Target sequence: MSLKNVTDRFLMLSGLGESDLKRWTPLCRDSLEYIESRLKNKDNSNENVCRISSAAAALAYYSYCLTTGTSGNPKRFKAGDIEIEQDYTQLTESAKALWLCEKEKISDLLKEEGFYFGRIIT

Starting binder sequence: HEELLSYGEQKAVIRFFLRVRRYLKGYGFKDEEIDELKERIYERVVEKVLNKEVDEDELFVITYQTIAQVIDEFEN

Modelled complex:
């Protein structure tokens, strides 16, 4: 599968520019590789590759939104901070909904879900 | 004996550290920094999922959220 398809879609979803790709390509790559590790079959039709790439981009985007939304640092609060935090919450909820929708579209391609994992690894 | 990891859990931990190391290396950290940061990231992820049923998708997302938090703290 093409990482470029994933990064192109990630930029479209995030509104970021190509100058931001060096920072975010590792996330896009790991999202694609994670999805690929969950596939029933290693070989996929071109139509399935497009759906897989779309789901990987959505997962990367959701993860991205969580990283930007969870940096809520009290030192960043100003007169408009409440509205800014609400905007991140809406984006994060929309990103999660998109990821779940895209995951459902490839559910026929995925292995059964593995569960995790309240045990501490020490 | 409850501390023994299943085969699936062992594989998940291995994949976690591979992803963390690759992300940090691609970000520009040196091996010594990665060795320190990966342990902080691991401990924080474990705290976040402690005594919860967290599926692989959620673990993936929490991992990158946590990597970003730790990088931000390290650089600021």
């Amino acid at each position: 599968m093409s990482l470029k398809n994933v990064t192109d879609r990630f930029l479209m979803l995030s509104g970021l520019g190509e100058s931001d790709l060096k920072r975010w390509t590792p996330l896009c790559r790991d999202s694609l590789e994670y999805i690929e590790s969950r596939l029933k079959n290693k070989d996929n039709s071109n139509e399935n590759v497009c759906r897989i790439s779309s789901a990987a981009a959505a997962l990367a985007y959701y993860s991205y939104c969580l990283t930007t939304g969870t940096s809520g640092n009290p030192k960043r609060f100003k007169a408009g901070d409440i509205e800014i935090e609400q905007d991140y919450t809406q984006l994060t909820e929309s990103a999660k909904a998109l990821w779940l929708c895209e995951k459902e579209k490839i559910s026929d391609l995925l292995k059964e879900e593995g569960f995790y994992f309240g045990r501490i690894i020490t | 004996h409850e501390e023994l990891l299943s085969y699936g859990e062992q594989k998940a931990v291995i994949r976690f550290f591979l992803r963390v190391r690759r992300y940090l290396k691609g970000y520009g950290f040196k091996d010594e920094e990665i060795d320190e940061l990966k342990e902080r990231i691991y401990e924080r992820v474990v705290e976040k999922v402690l005594n919860k049923e967290v599926d692989e998708d959620e673990l993936f997302v929490i991992t990158y959220q946590t990597i970003a938090q730790v990088i931000d703290e390290f650089e600021n």

The target is a DUF4054 domain-containing protein from Oscillospiraceae. The 76-residue minibinder lays its first and third helices against a helical face that includes target L27, D30, Y34, R38 and L66, while a binder loop pairs with the backbone of target Y116 and G118. All structures and binding effects here are model predictions, not experimental findings. Each step edits the template, meaning the best binder so far.

Step 1. Is D55→I with F60→W expected to increase the binder's affinity?

Result: No; a large decrease is expected, and no reliable pose emerges. Loop residue D55 sits near the like-charged target E113, while F60, in helix 3, packs against target D30, S31, Y34 and L59. Tryptophan may be too bulky there, but the two effects cannot be separated.

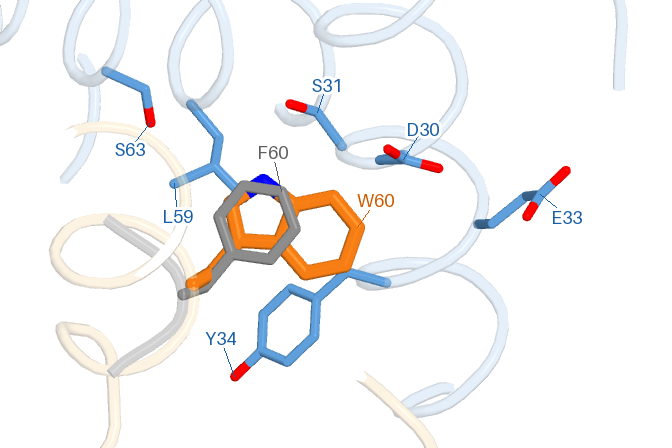
F60→W, overlaid on the earlier pose near target D30, S31, Y34 and L59, with the old side chain gray, the new one orange and target residues blue. Dashes in these pictures mark polar contacts in a single prediction; only those that persist from model to model count as bonds in the text.

Step 2. Would A12→L with D57→L likely compromise the binder's hold?

Result: Yes, likely severely; the model cannot place the binder with confidence. A12, in helix 1, has no consistent contact. D57, in helix 3, hydrogen-bonds to target Y34 and forms salt bridges with target R38 and K103. Leucine's side chain can do neither, a plausible but unisolated cause.

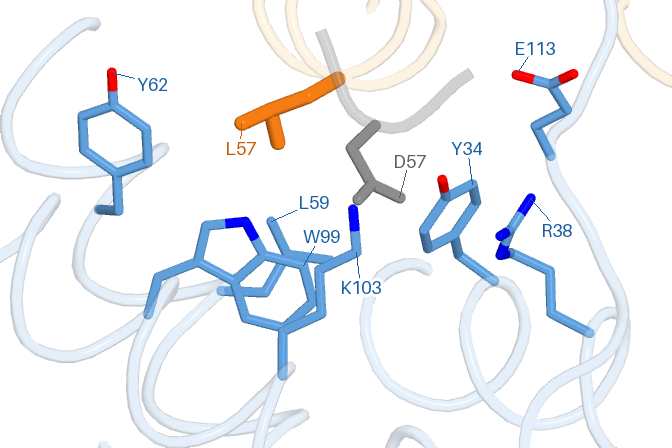
D57→L with target Y34, R38, W99 and K103.

Step 3. How would you describe the impact of E9→D on binding?

Result: Negative, most likely. In helix 1, E9 only grazes target Y116 and R119. The shorter aspartate packs against Y116, and binder E53 and E56 gain contacts nearby, so the contacts do not explain the decline.

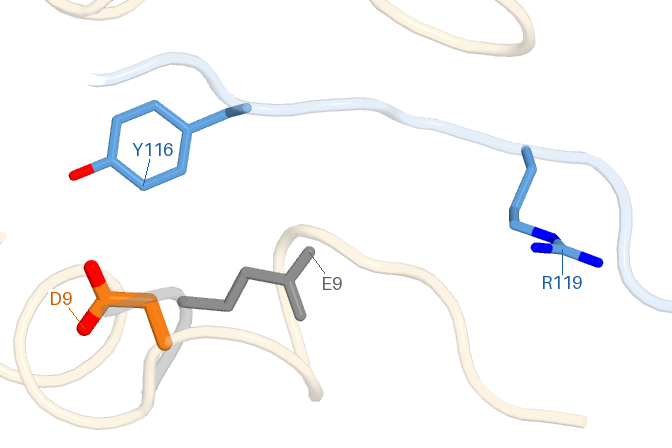
E9→D with target Y116 and R119.

Step 4. Is V13→I with E56→L expected to raise affinity?

Result: No; a steep fall is expected, with no dependable pose. V13, in helix 1, makes no lasting contact, whereas E56, in helix 3, rests on target Y34 and pairs with target R38. Losing that salt bridge may matter, though V13→I could contribute.

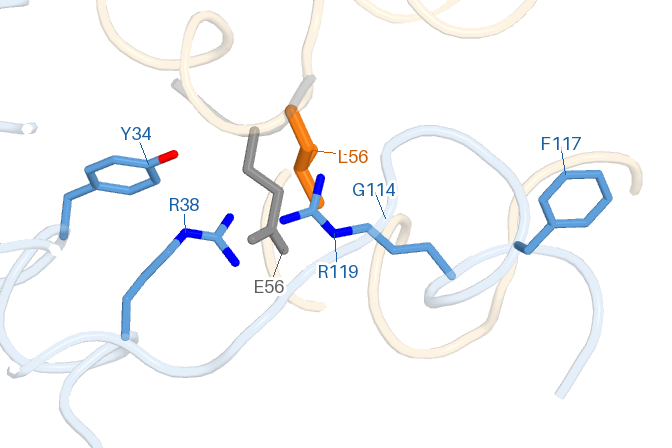
E56→L with target Y34 and R38.

Step 5. Would R22→K likely compromise the hold?

Result: Yes, likely weakening it. From helix 1, R22 bridges target D30 and E33 despite the nearby positive target R29. Lysine keeps only the E33 bridge, suggesting that arginine's broad charged group better spans both acids.

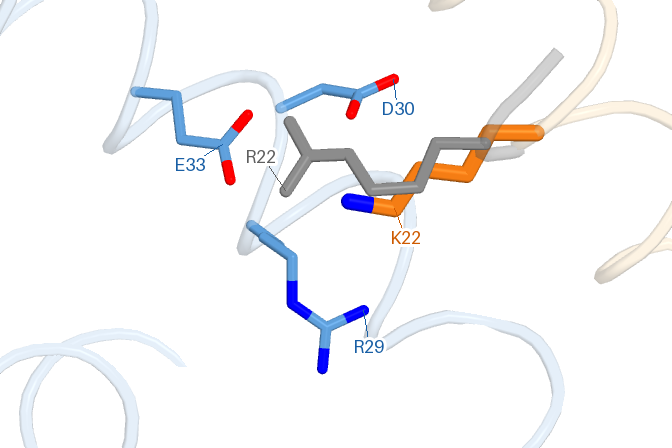
R22→K with target R29, D30 and E33.

Step 6. How would you describe the impact of Y23→V?

Result: Strongly negative, most likely, leaving the pose uncertain. Y23, in helix 1, packs against target L27. Valine probably lacks the reach to replace the ring, and it also suits helices less well.

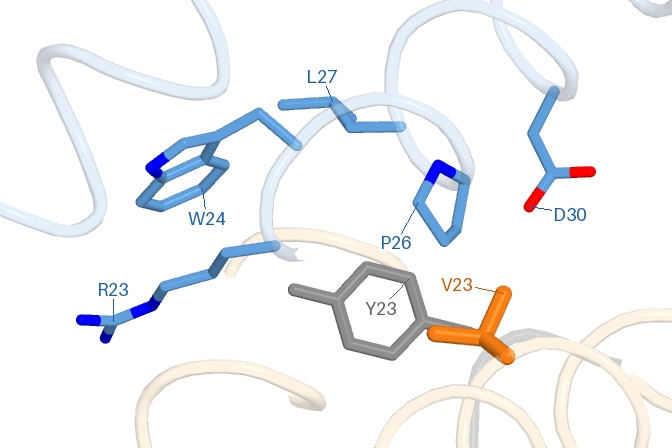
Y23→V, overlaid on the earlier pose near target W24 and L27.

Step 7. Is E56→A with F60→I expected to increase affinity?

Result: No; a large decrease is expected, and the binder finds no convincing placement. Alanine cannot pair with target R38, and isoleucine removes the ring lying against target Y34. Either loss could be responsible.

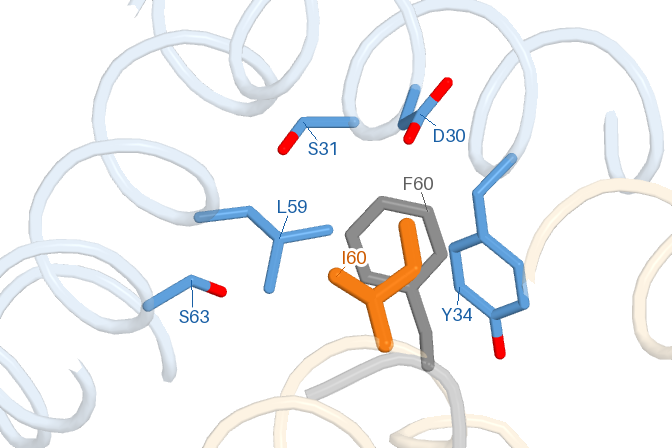
F60→I with target D30, S31, Y34 and L59.

Step 8. Would E9→K likely loosen the binder's grip?

Result: Unlikely; the grip probably stays about the same. Lysine, like glutamate, only brushes target Y116, and modest contact shifts elsewhere bring no net benefit. Charge seems unimportant at this position. The starting binder remains the template.

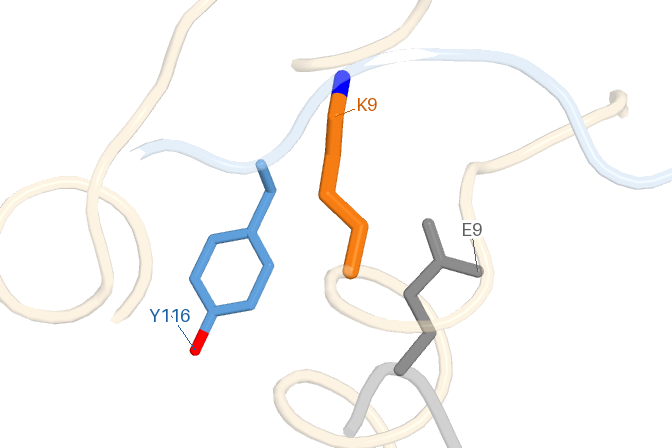
E9→K beside target Y116, with the old binder overlaid on the new pose.

Step 9. How would you describe the impact of E53→K with L59→F?

Result: Strongly positive, most likely, and both edits enter the template. Loop position 53 only skims target Y116 and F117, before and after. Binder L59, in helix 3, packs on those rings, yet F59 shows no consistent contact in this model. The contacts leave the gain unexplained, and neither edit can be credited alone.

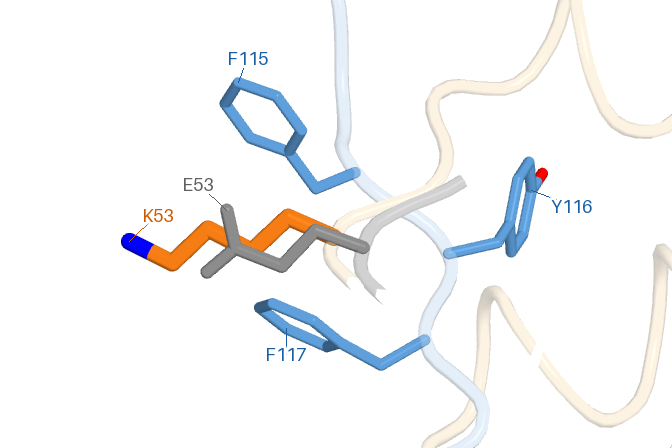
E53→K with target F115, Y116 and F117.

Step 10. Is E3→R with Y23→S expected to increase affinity?

Result: No; a large decrease is expected. Near the binder's N-terminus, R3 gains a hydrogen bond to the backbone of target R119. Position 23 trades its packing, now on target W24, for a hydrogen bond to target D30, while binder R19 and R22 lose their packing and salt bridge, respectively, with D30. Together with step 6, this suggests position 23 needs a large side chain.

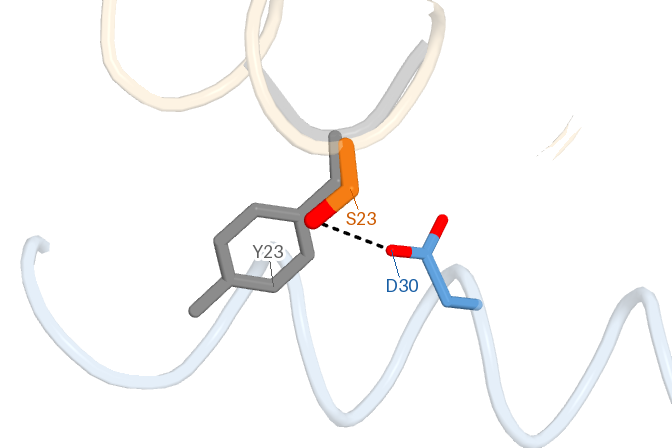
Y23→S beside target D30, with the old binder overlaid on the new pose.

Step 11. Would Y27→F likely compromise the hold?

Result: Yes, likely badly. Y27, in helix 1, packs against target R23. Phenylalanine keeps this contact and adds target W24, F77 and a backbone hydrogen bond with R76. However, binder V61 and Q65 lose target L66 and T70, so the added contacts may come at the expense of helix 3's fit.

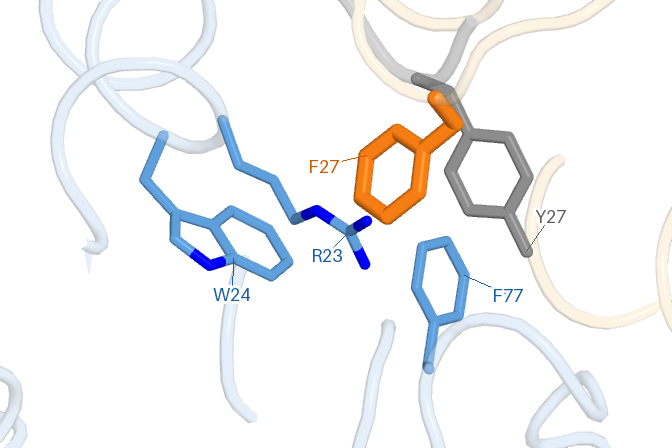
Y27→F with target R23, W24 and F77.

Step 12. How would you describe the impact of Y27→N?

Result: Negligible, most likely, so the template keeps Y27. Asparagine hardly reaches target R23, which suggests that ring packing here is dispensable and that step 11 reflects more than a missing hydroxyl.

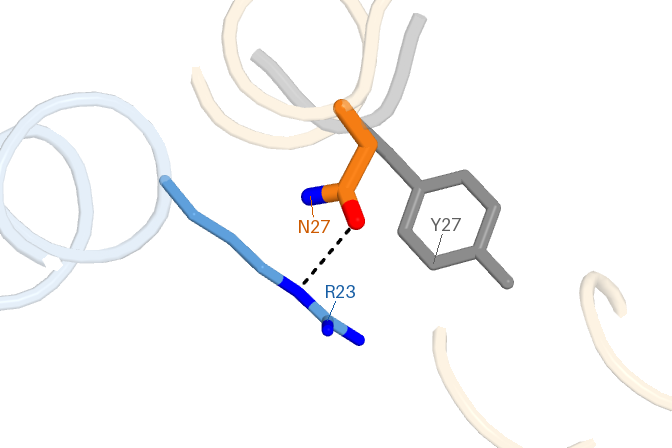
Y27→N with target R23.

Step 13. Is K52→E with K53→R expected to improve affinity?

Result: No; a decrease is expected. Loop position 52 loses its faint contact with target F117 and G118, R53 only grazes target Y116, and binder Q65 leaves target T70. The charge reversal may be unfavorable, but these small changes establish no cause.

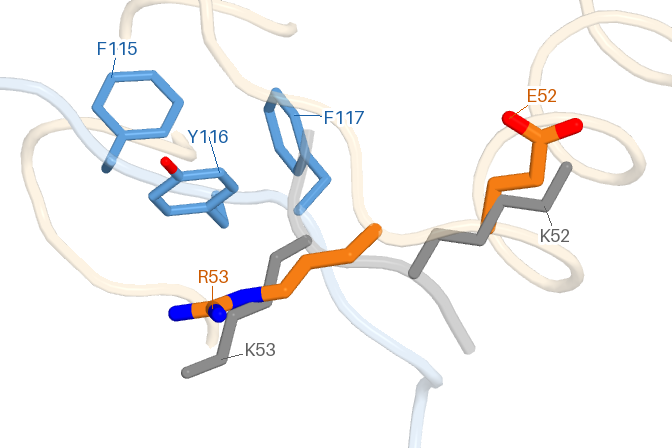
K52→E and K53→R with target F115, Y116 and F117.

Step 14. Would Y27→S with V61→R likely compromise the hold?

Result: Yes, likely by a wide margin. S27 scarcely meets target R23. In helix 3, V61 packs against target Y62 and L66, which arginine only brushes, and binder D57 loses its contacts with target Y34. Since position 27 tolerates asparagine, placing a charge on this hydrophobic patch is the likelier cause, though it is not tested alone.

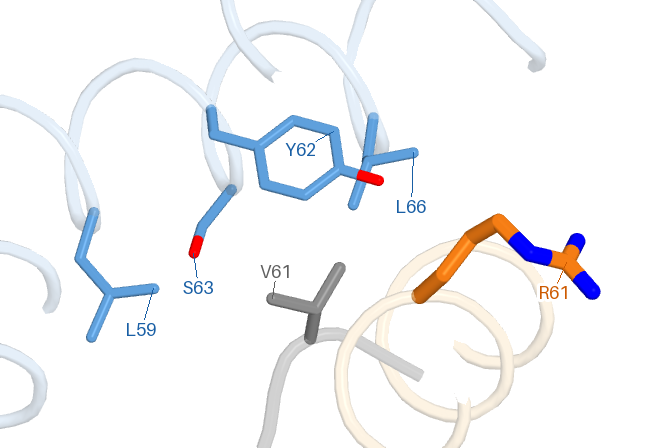
V61→R with target L59, Y62, S63 and L66.

Step 15. How would you describe the impact of V61→L?

Result: Positive, most likely, and the edit joins the template. Leucine keeps target Y62 and L66 and also reaches target L59 and S63. Fuller hydrophobic packing apparently outweighs the loss of binder Y64's hydrogen bond to target D30 and binder Q65's contact with target L66.

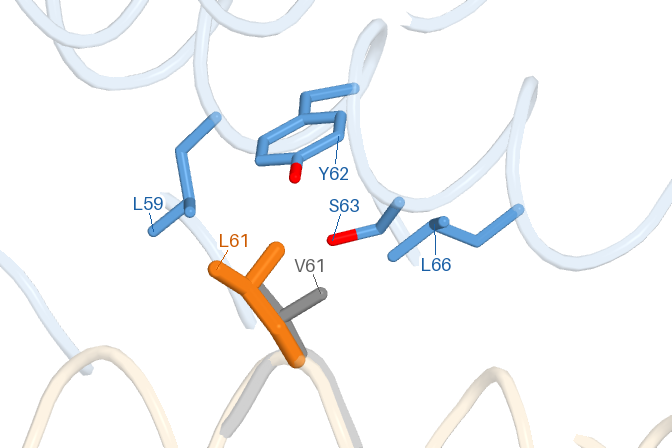
V61→L with target L59, Y62, S63 and L66.

Step 16. Is A68→G expected to increase affinity?

Result: No; little change is expected, and A68 stays. In helix 3, alanine packs against target T67. Glycine makes a backbone hydrogen bond instead, and binder Y23 and Y64 also bond to T67, while binder L61 loses target S63. These exchanges seem to cancel.

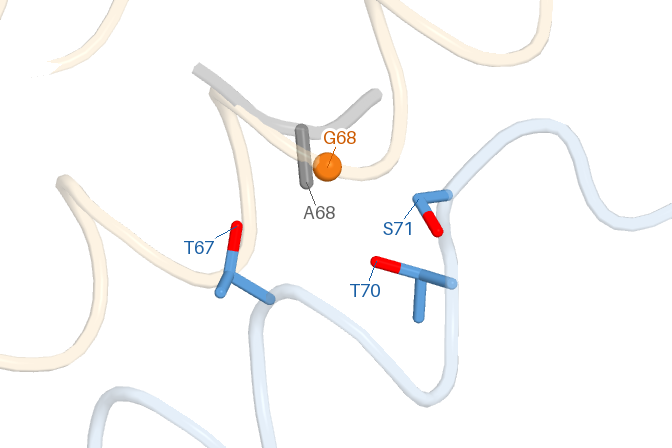
A68→G with target T67, T70 and S71.

The best design overall comes from step 15 and carries E53→K, L59→F and V61→L. Its predicted binding is far better than the starting binder's, and its interface is modelled with confidence. In this complex, binder F59 does pack against target Y116 and F117.

Final binder sequence: HEELLSYGEQKAVIRFFLRVRRYLKGYGFKDEEIDELKERIYERVVEKVLNKKVDEDEFFLITYQTIAQVIDEFEN

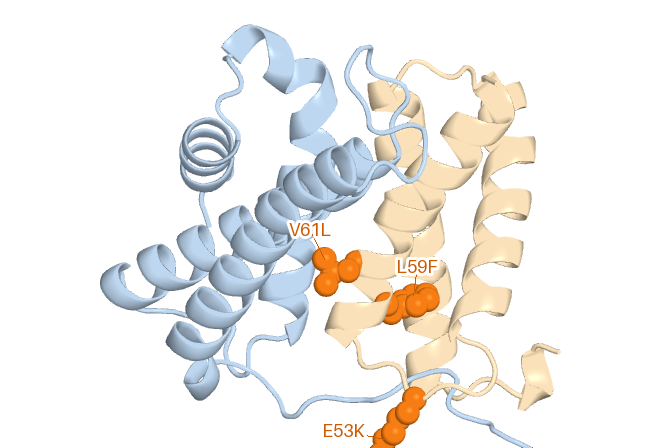
The final complex, with the target pale blue, the binder pale orange and side chains that differ from the start as orange spheres.

For this target, the predictions favor a hydrophobic center on binder helix 3, with leucine at 61 against target L59, Y62, S63 and L66, and phenylalanine at 60 beside target Y34. Around it, they favor binder E56 and D57 facing target R38, with D57 also reaching K103, though positions 56, 57 and 60 are only tested in paired edits. In helix 1, they favor arginine at 22 for target D30 and E33, and a large ring at 23. Near target F115 to G118, they favor K53 and F59 together, in a binder whose loop retains its backbone pairing.

The predictions argue against shrinking position 23, removing the acids at 56 and 57, or putting a charge at 61. Peripheral positions tolerate K9, N27 and G68, but conservative edits are not automatically safe: both E9→D and Y27→F add contacts while lowering predicted binding.